A phenylalanine sits on a helix of an HPt domain-containing protein from Streptomyces, with greasy leucines and acidic glutamates for neighbors. That protein was the target here, and the starting nanobody (VHH) gathered several side chains around the aromatic ring. The structures below were all modeled, so every effect on binding is a prediction rather than a measurement.

Target sequence: MPTTPVLNPQVVQELVDSLEAPFVIELVNTFLEDSPQLVDQIHQGIQDNETEQVHRAAHTLKSLSKTFGLEQLGPLCQELEKLSAHGELSEGTTSAAKDTETAYRHARQAMADLRQELAPVTAHSSRPRES

Starting nanobody: QVQLVESGGGLVQAEGSLRLSCLVSGDEAILYIRGWYRQAPGKQREFVARIGVRGKTDYADSVRGRFTISKDNSKKTLYLQMGSLQPEDTAVYYCRLLQNPSYWGQGTQVTVSS

Here is the predicted structure of the unmutated complex.
């Protein structure tokens, strides 16, 4: 059975084909700059029982995820969006936020790696990636 | 939902100038790279210019140096300043949001007479 990727390579390829690498890098930089605040707003909203804050931040992070094909992060953001749409936040919402943060860290690394892959080659060797 | 409305087209003499505008509405449009495309009679729609979320610009070779894309976020408006117009620039001009799903305006006619 196929494993859901952190970052869907076909979505990425479609972005590069339509926008070219420099504009995809601009979008990646926007994700890397703006997304930490959204994760912070989710955690703060859960701490403070601010349901609308969680909902808005989850919605925005879902939209960013869909733009890039972040297929682990996106569905978790959608779940948070649903759990925070009405009523009070629950322990289920807190558990979903923890899962979302874990997926977010992987997404952030994948996006940084993508930026490096798309960057212009300026030397005879590329920096190798290590696990 | 997202809506795009172009304006500013018309008839202009060769070597003249026009400024096209595109009003962009919808919250989903915030993260979109924006651009202008054109379609001359009997031809396929072709890229003209685009502007990134952070302001990076790119132009088709045929318009580079003559056209300038810009945006005003407070007015939610995308612009194309077209200078040194030639008859081959005659086309319907469309604004577009470039990612998936992509969104297109209905177009505005630009006609350049010699």

Numbering runs sequentially along each chain, not by an antibody scheme. Each variant was made from the current lead, the best nanobody up to that point.

The first mutation was Q to G at position 99, in CDR3, where the glutamine grazed the target's L15, L19, L27 and T67. It had essentially no effect on predicted binding and was not kept. Glycine made no lasting contact, but gains elsewhere may have compensated: the binder's L31 met target T30, and its R50 and N100 hydrogen-bonded to the target backbone at S18 and K66.

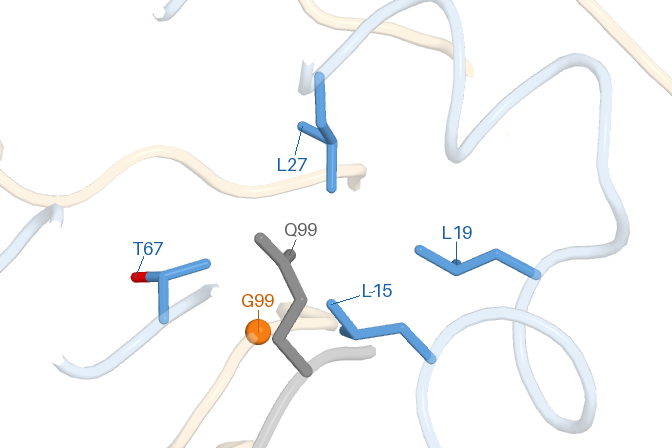
Q to G at position 99, with the old side chain in gray, the new residue in orange, and target L15, L19, L27 and T67 in blue. Dashes in these pictures mark polar contacts in a single prediction; some don't hold up in repeat predictions, and the text doesn't count them.

Next, D to Y at position 58 was paired with Q to N at position 99. The aspartate, in CDR2, lay against target F23 and near the like-charged E20. The computed verdict was detrimental. The variant could not be placed reliably on the target, and neither mutation could be singled out.

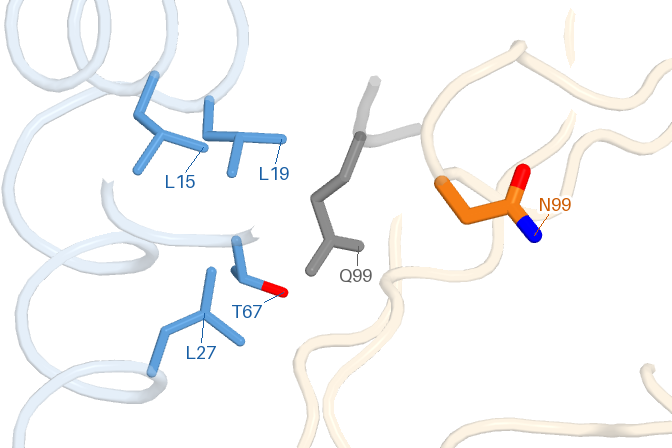
Q to N at position 99, overlaid on the earlier pose, with target L15, L19, L27 and T67.

T to N at position 57 changed a CDR2 residue that only brushed target F23. Predicted affinity went down. No dependable binding arrangement emerged, and so faint a contact did not explain why.

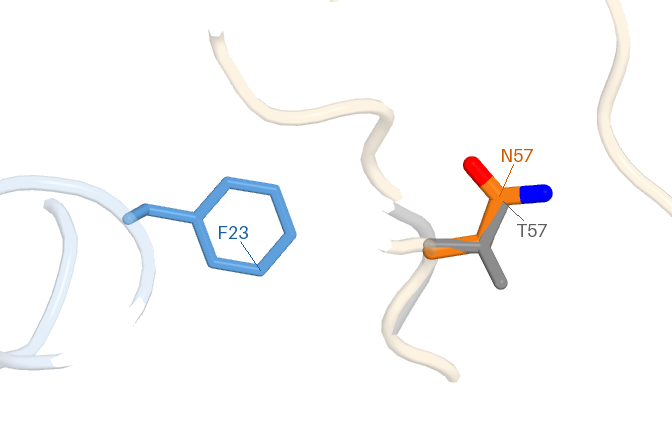
T to N at position 57, overlaid on the earlier pose, beside target F23.

K to L at position 56 replaced a CDR2 lysine that rested on target P22 and F23 while its backbone hydrogen-bonded to E26. Predicted binding rose, making this the current lead. Leucine kept those contacts, and the binder's L31 now packed against target T30. A proline and a phenylalanine offer a nonpolar surface, which probably suited a compact hydrocarbon better than a flexible, charged chain.

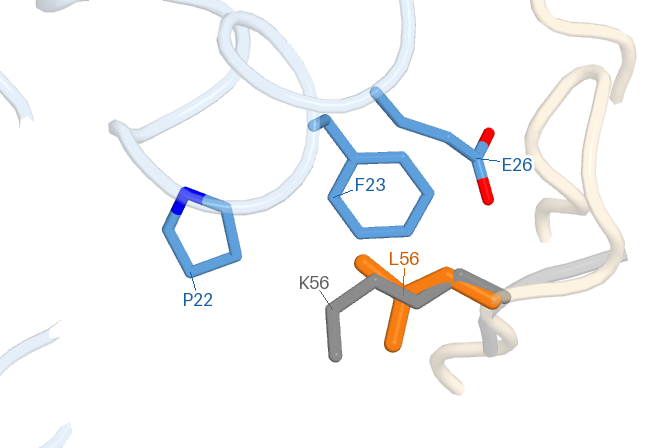
K to L at position 56, with target P22, F23 and E26.

G to P at position 52 came with Y to W at position 59, both in CDR2. The glycine skimmed target F23 and E26, while the tyrosine had no consistent contact. Together they greatly reduced predicted binding, leaving no credible pose. Proline may have crowded the helix or distorted the loop, though the tryptophan could also have contributed.

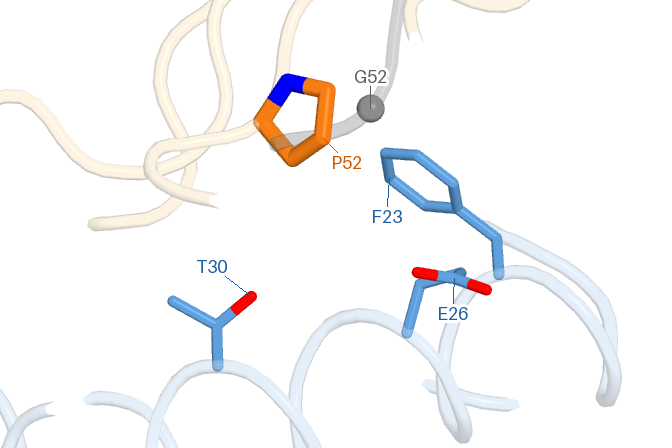
G to P at position 52, with target F23, E26 and T30.

L to D at position 56 exchanged the leucine lying on target P22 and F23 for an acid. Introduced into the current lead, it severely impaired modeled binding. The nanobody found no convincing placement, plausibly because a negative charge now faced a nonpolar patch close to the target's E26.

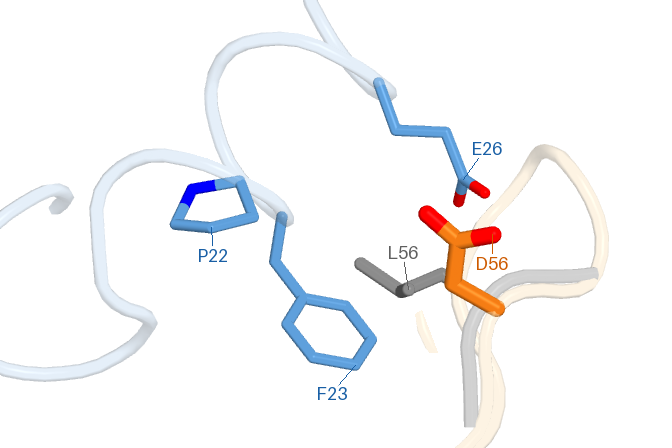
L to D at position 56, overlaid on the earlier pose, with target P22, F23 and E26.

R to N at position 54 shortened a CDR2 residue that touched target E26 through both packing and a backbone hydrogen bond, hydrogen-bonded to T30, and formed a salt bridge with E33. This sharply weakened predicted binding. Asparagine held on to E26 alone, the pose shifted, and the binder's L56 lost its own backbone bond to that glutamate. Arginine's reach and positive charge seemed to anchor the loop.

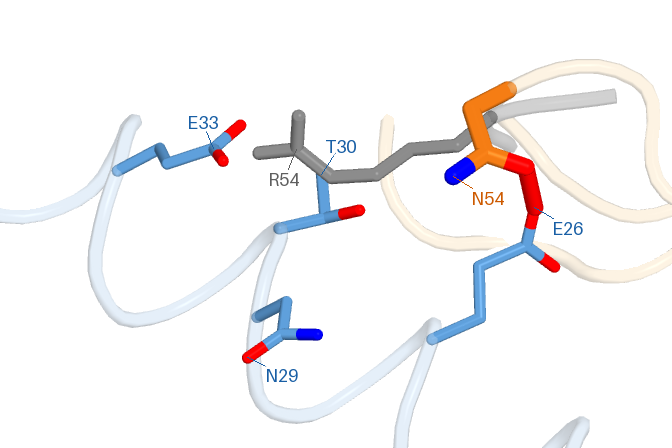
R to N at position 54, with target E26, N29, T30 and E33.

R to Y at position 54 put an aromatic ring in place of the same arginine spanning target E26, T30 and E33. The modeled verdict was strongly detrimental, with no trustworthy pose. Size and a hydroxyl group were apparently no substitute for a positive charge on this acidic stretch.

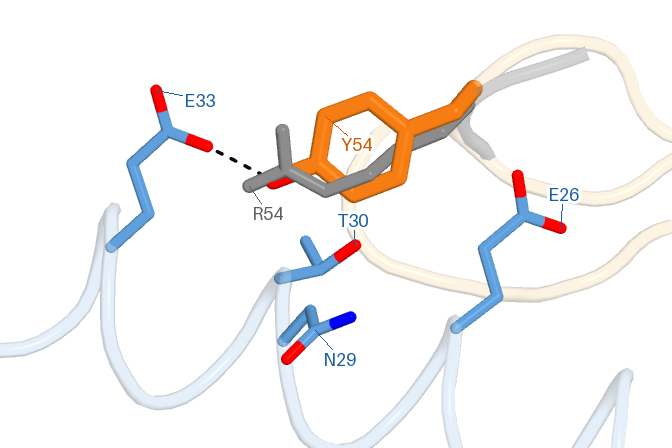
R to Y at position 54, with target E26, N29, T30 and E33.

Another variant combined I to T at position 33 with G to N at position 52. The CDR1 isoleucine nestled against target L19, F23 and L27, and the glycine lay lightly by F23 and E26. Expected affinity went far down, and the complex became uncertain. Either a polar group on the greasy patch or a side chain where glycine had none could have been responsible.

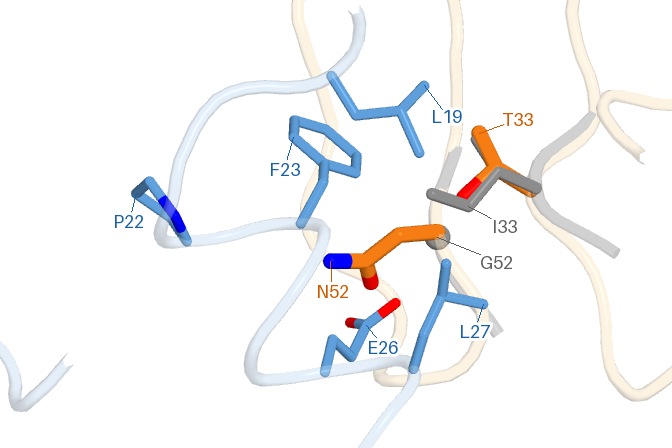
I to T at position 33 and G to N at position 52, overlaid on the earlier pose, with target L19, P22, F23, E26 and L27.

L to F at position 56 enlarged the nonpolar residue covering target P22 and F23. Predicted binding dropped steeply, and no reliable pose remained. Hydrophobicity alone did not seem to be enough: leucine probably fitted a space that a broad, rigid ring could not.

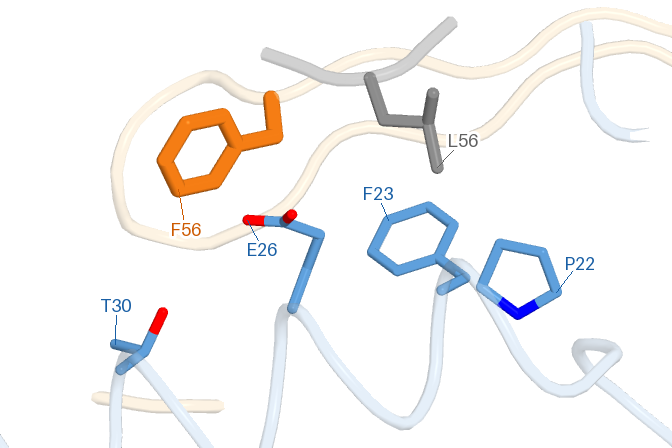
L to F at position 56, with target P22, F23, E26 and T30.

V to P at position 53 altered a CDR2 valine that touched target T30 and made a backbone hydrogen bond to E26. Its computed effect was to improve binding, and it joined L56 in the current lead. Proline has no backbone NH to donate, and that bond disappeared, but its ring packed against target E26, L27 and T30. Broader packing and a stiffer loop likely outweighed the loss.

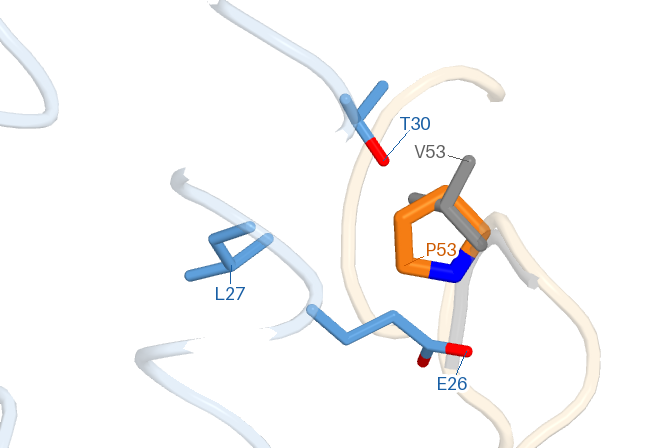
V to P at position 53, with target E26, L27 and T30.

I to Q at position 51 changed a CDR2 residue in glancing contact with target F23. Once introduced, it impaired predicted binding. Glutamine touched F23 just as lightly, but the pose moved: the binder's R54 gained a hydrogen bond to target T30, while its R50 lost a salt bridge to target E20. The isoleucine may have supported the loop from within the nanobody.

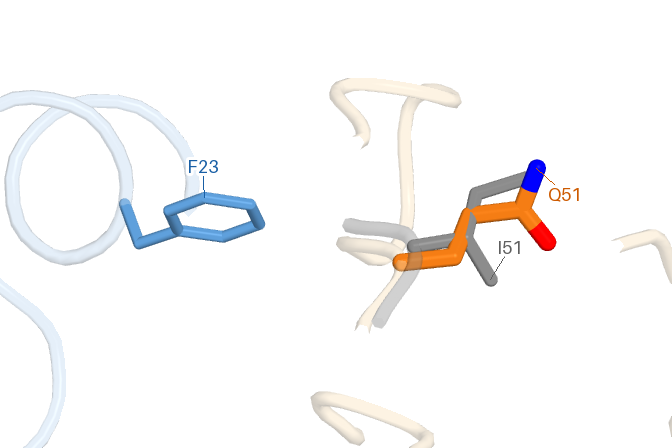
I to Q at position 51, beside target F23.

R to H at position 50 replaced the CDR2 arginine that paired with target E20, hydrogen-bonded to the backbone of L19, and leaned on L19 and F23. The mutation weakened modeled binding. Histidine preserved the packing but lost both polar interactions, presumably because it is shorter and mostly uncharged.

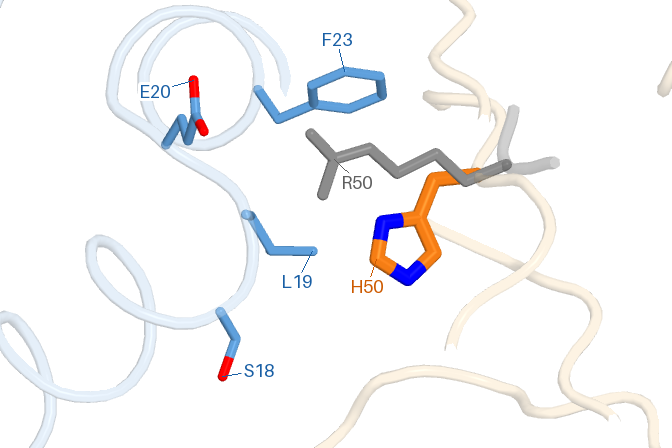
R to H at position 50, with target S18, L19, E20 and F23.

I to V at position 33 arrived with N to A at position 100. The isoleucine contacted target L19, F23 and L27, while the CDR3 asparagine just reached K66 and T67. Predicted affinity went up, and both mutations entered the current lead. Valine kept F23 and L27, alanine had no persistent contact, and the binder's R54 gained packing on target T30 and a salt bridge to D34. Smaller side chains may have let the nanobody settle more favorably, but the credit could not be divided between them.

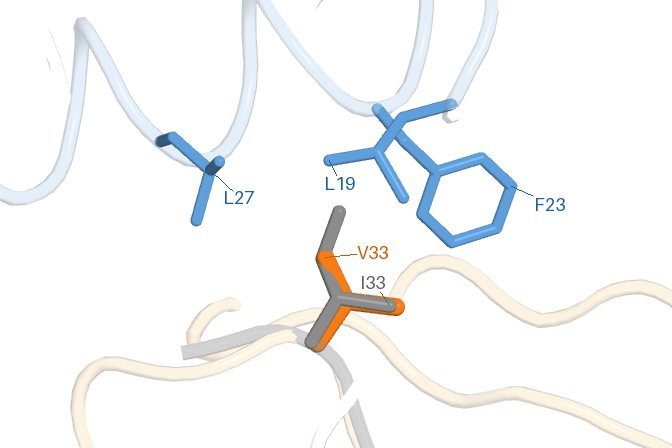
I to V at position 33, with target L19, F23 and L27.

P to H at position 53 swapped out the proline seated on target E26, L27 and T30. The computed verdict was detrimental. Histidine restored the backbone bond to E26 but packed only on T30. The binder's L31 picked up target F68, while its Q99 lost target L27. As with valine, the hydrogen bond appeared to be worth less than proline's fit.

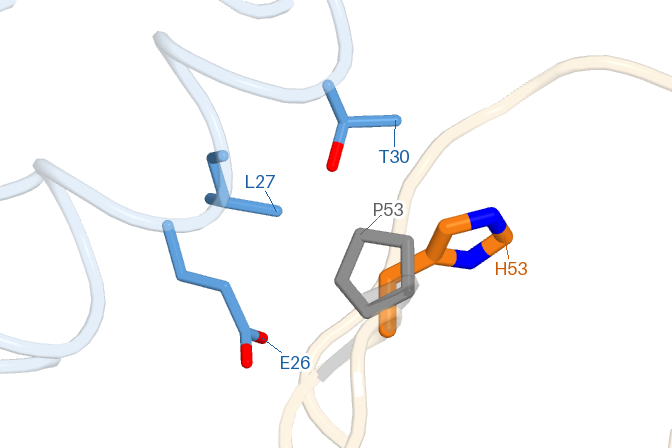
P to H at position 53, with target E26, L27 and T30.

I to S at position 30 was tried with L to V at position 98. The CDR1 isoleucine had no stable target contact, and the CDR3 leucine lay against target L19. Expected affinity fell. Valine still reached L19 and serine stayed clear of the target, so the contacts did not account for the decline.

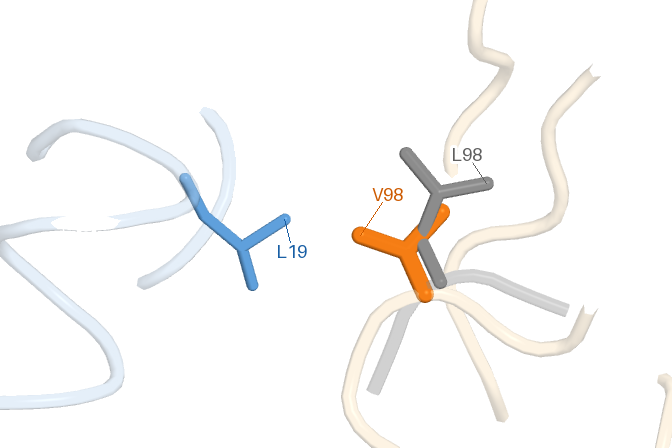
L to V at position 98, beside target L19.

D to H at position 58 removed the negative charge near target E20 from a residue that also touched F23. Predicted binding dropped sharply. Histidine still met F23, although the binder's R54 lost its packing on target T30. That hardly explained so large a loss. One possibility was that aspartate helped position the binder's own R50.

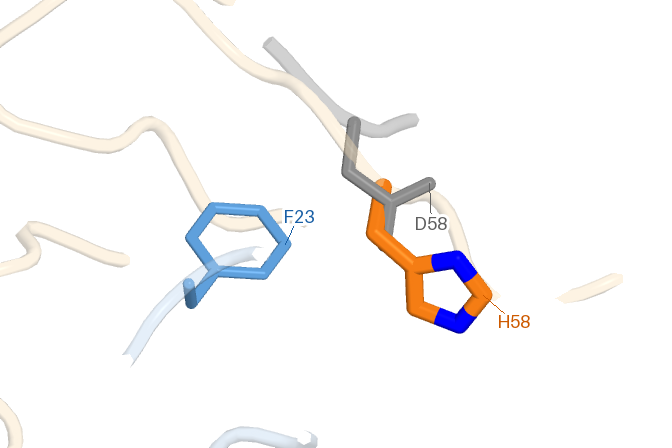
D to H at position 58, beside target F23.

Q to G at position 99 then came up again, with the glutamine now packed against target L15, L19 and L27. Relative to the current lead, it reduced predicted binding. Glycine gave up those contacts, even as the binder's L31 gained target L27 and F68. A mutation that had been neutral at the start now carried a cost, probably because the glutamine had become more closely involved in the interface.

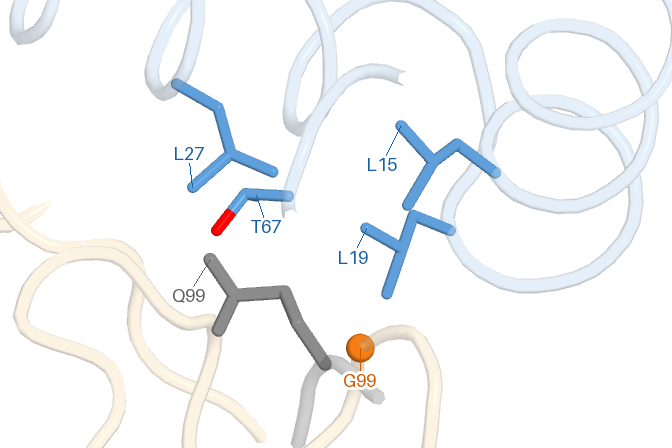
Q to G at position 99, with target L15, L19, L27 and T67.

The best design overall carried I to V at position 33, V to P at position 53, K to L at position 56 and N to A at position 100. It was predicted to bind far better than the starting nanobody, with a confidently modeled interface.

Final nanobody: QVQLVESGGGLVQAEGSLRLSCLVSGDEAILYVRGWYRQAPGKQREFVARIGPRGLTDYADSVRGRFTISKDNSKKTLYLQMGSLQPEDTAVYYCRLLQAPSYWGQGTQVTVSS

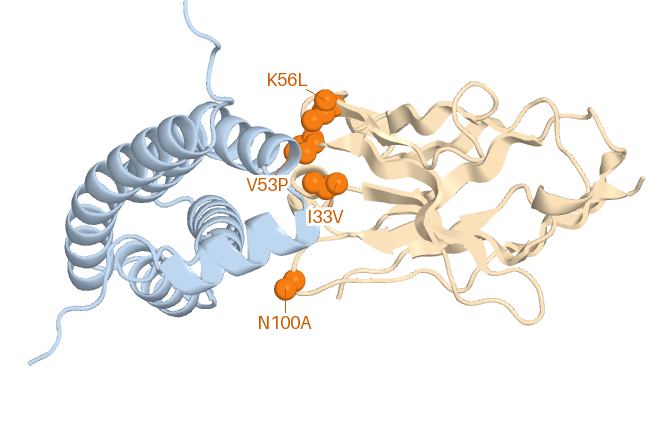
The whole final complex, with the target in pale blue, the binder in pale orange, and side chains that differ from the start as orange spheres.

For this target, the predictions favored a binder that covered the nonpolar surface around F23 closely and reached the acids on either side with arginines. CDR2 carried most of the interface. Its R50 paired with target E20 and bonded to the backbone of L19, while its R54 engaged target T30, E33 and D34. Between them, the models preferred proline at position 53 and a medium-sized aliphatic residue, leucine, at position 56, with the backbone of binder residues 54 to 56 hydrogen-bonding to target E26.

The other loops completed the cover. The binder's small, nonpolar V33 sat on target F23 and L27, its L98 on target L19, and its Q99 across target L15, L19 and L27. Farther along, its L31 met target L64, and its E28 reached target H59 and S63, though neither of those binder positions was varied.

The predictions argued against giving up either arginine, placing an acid or an aromatic ring at position 56, or stripping away Q99 once it was well packed. They also favored keeping I51 and T57 despite their faint contacts, and D58 despite its apparent charge clash. G52 looked safest left alone too, although it was only ever changed alongside another residue.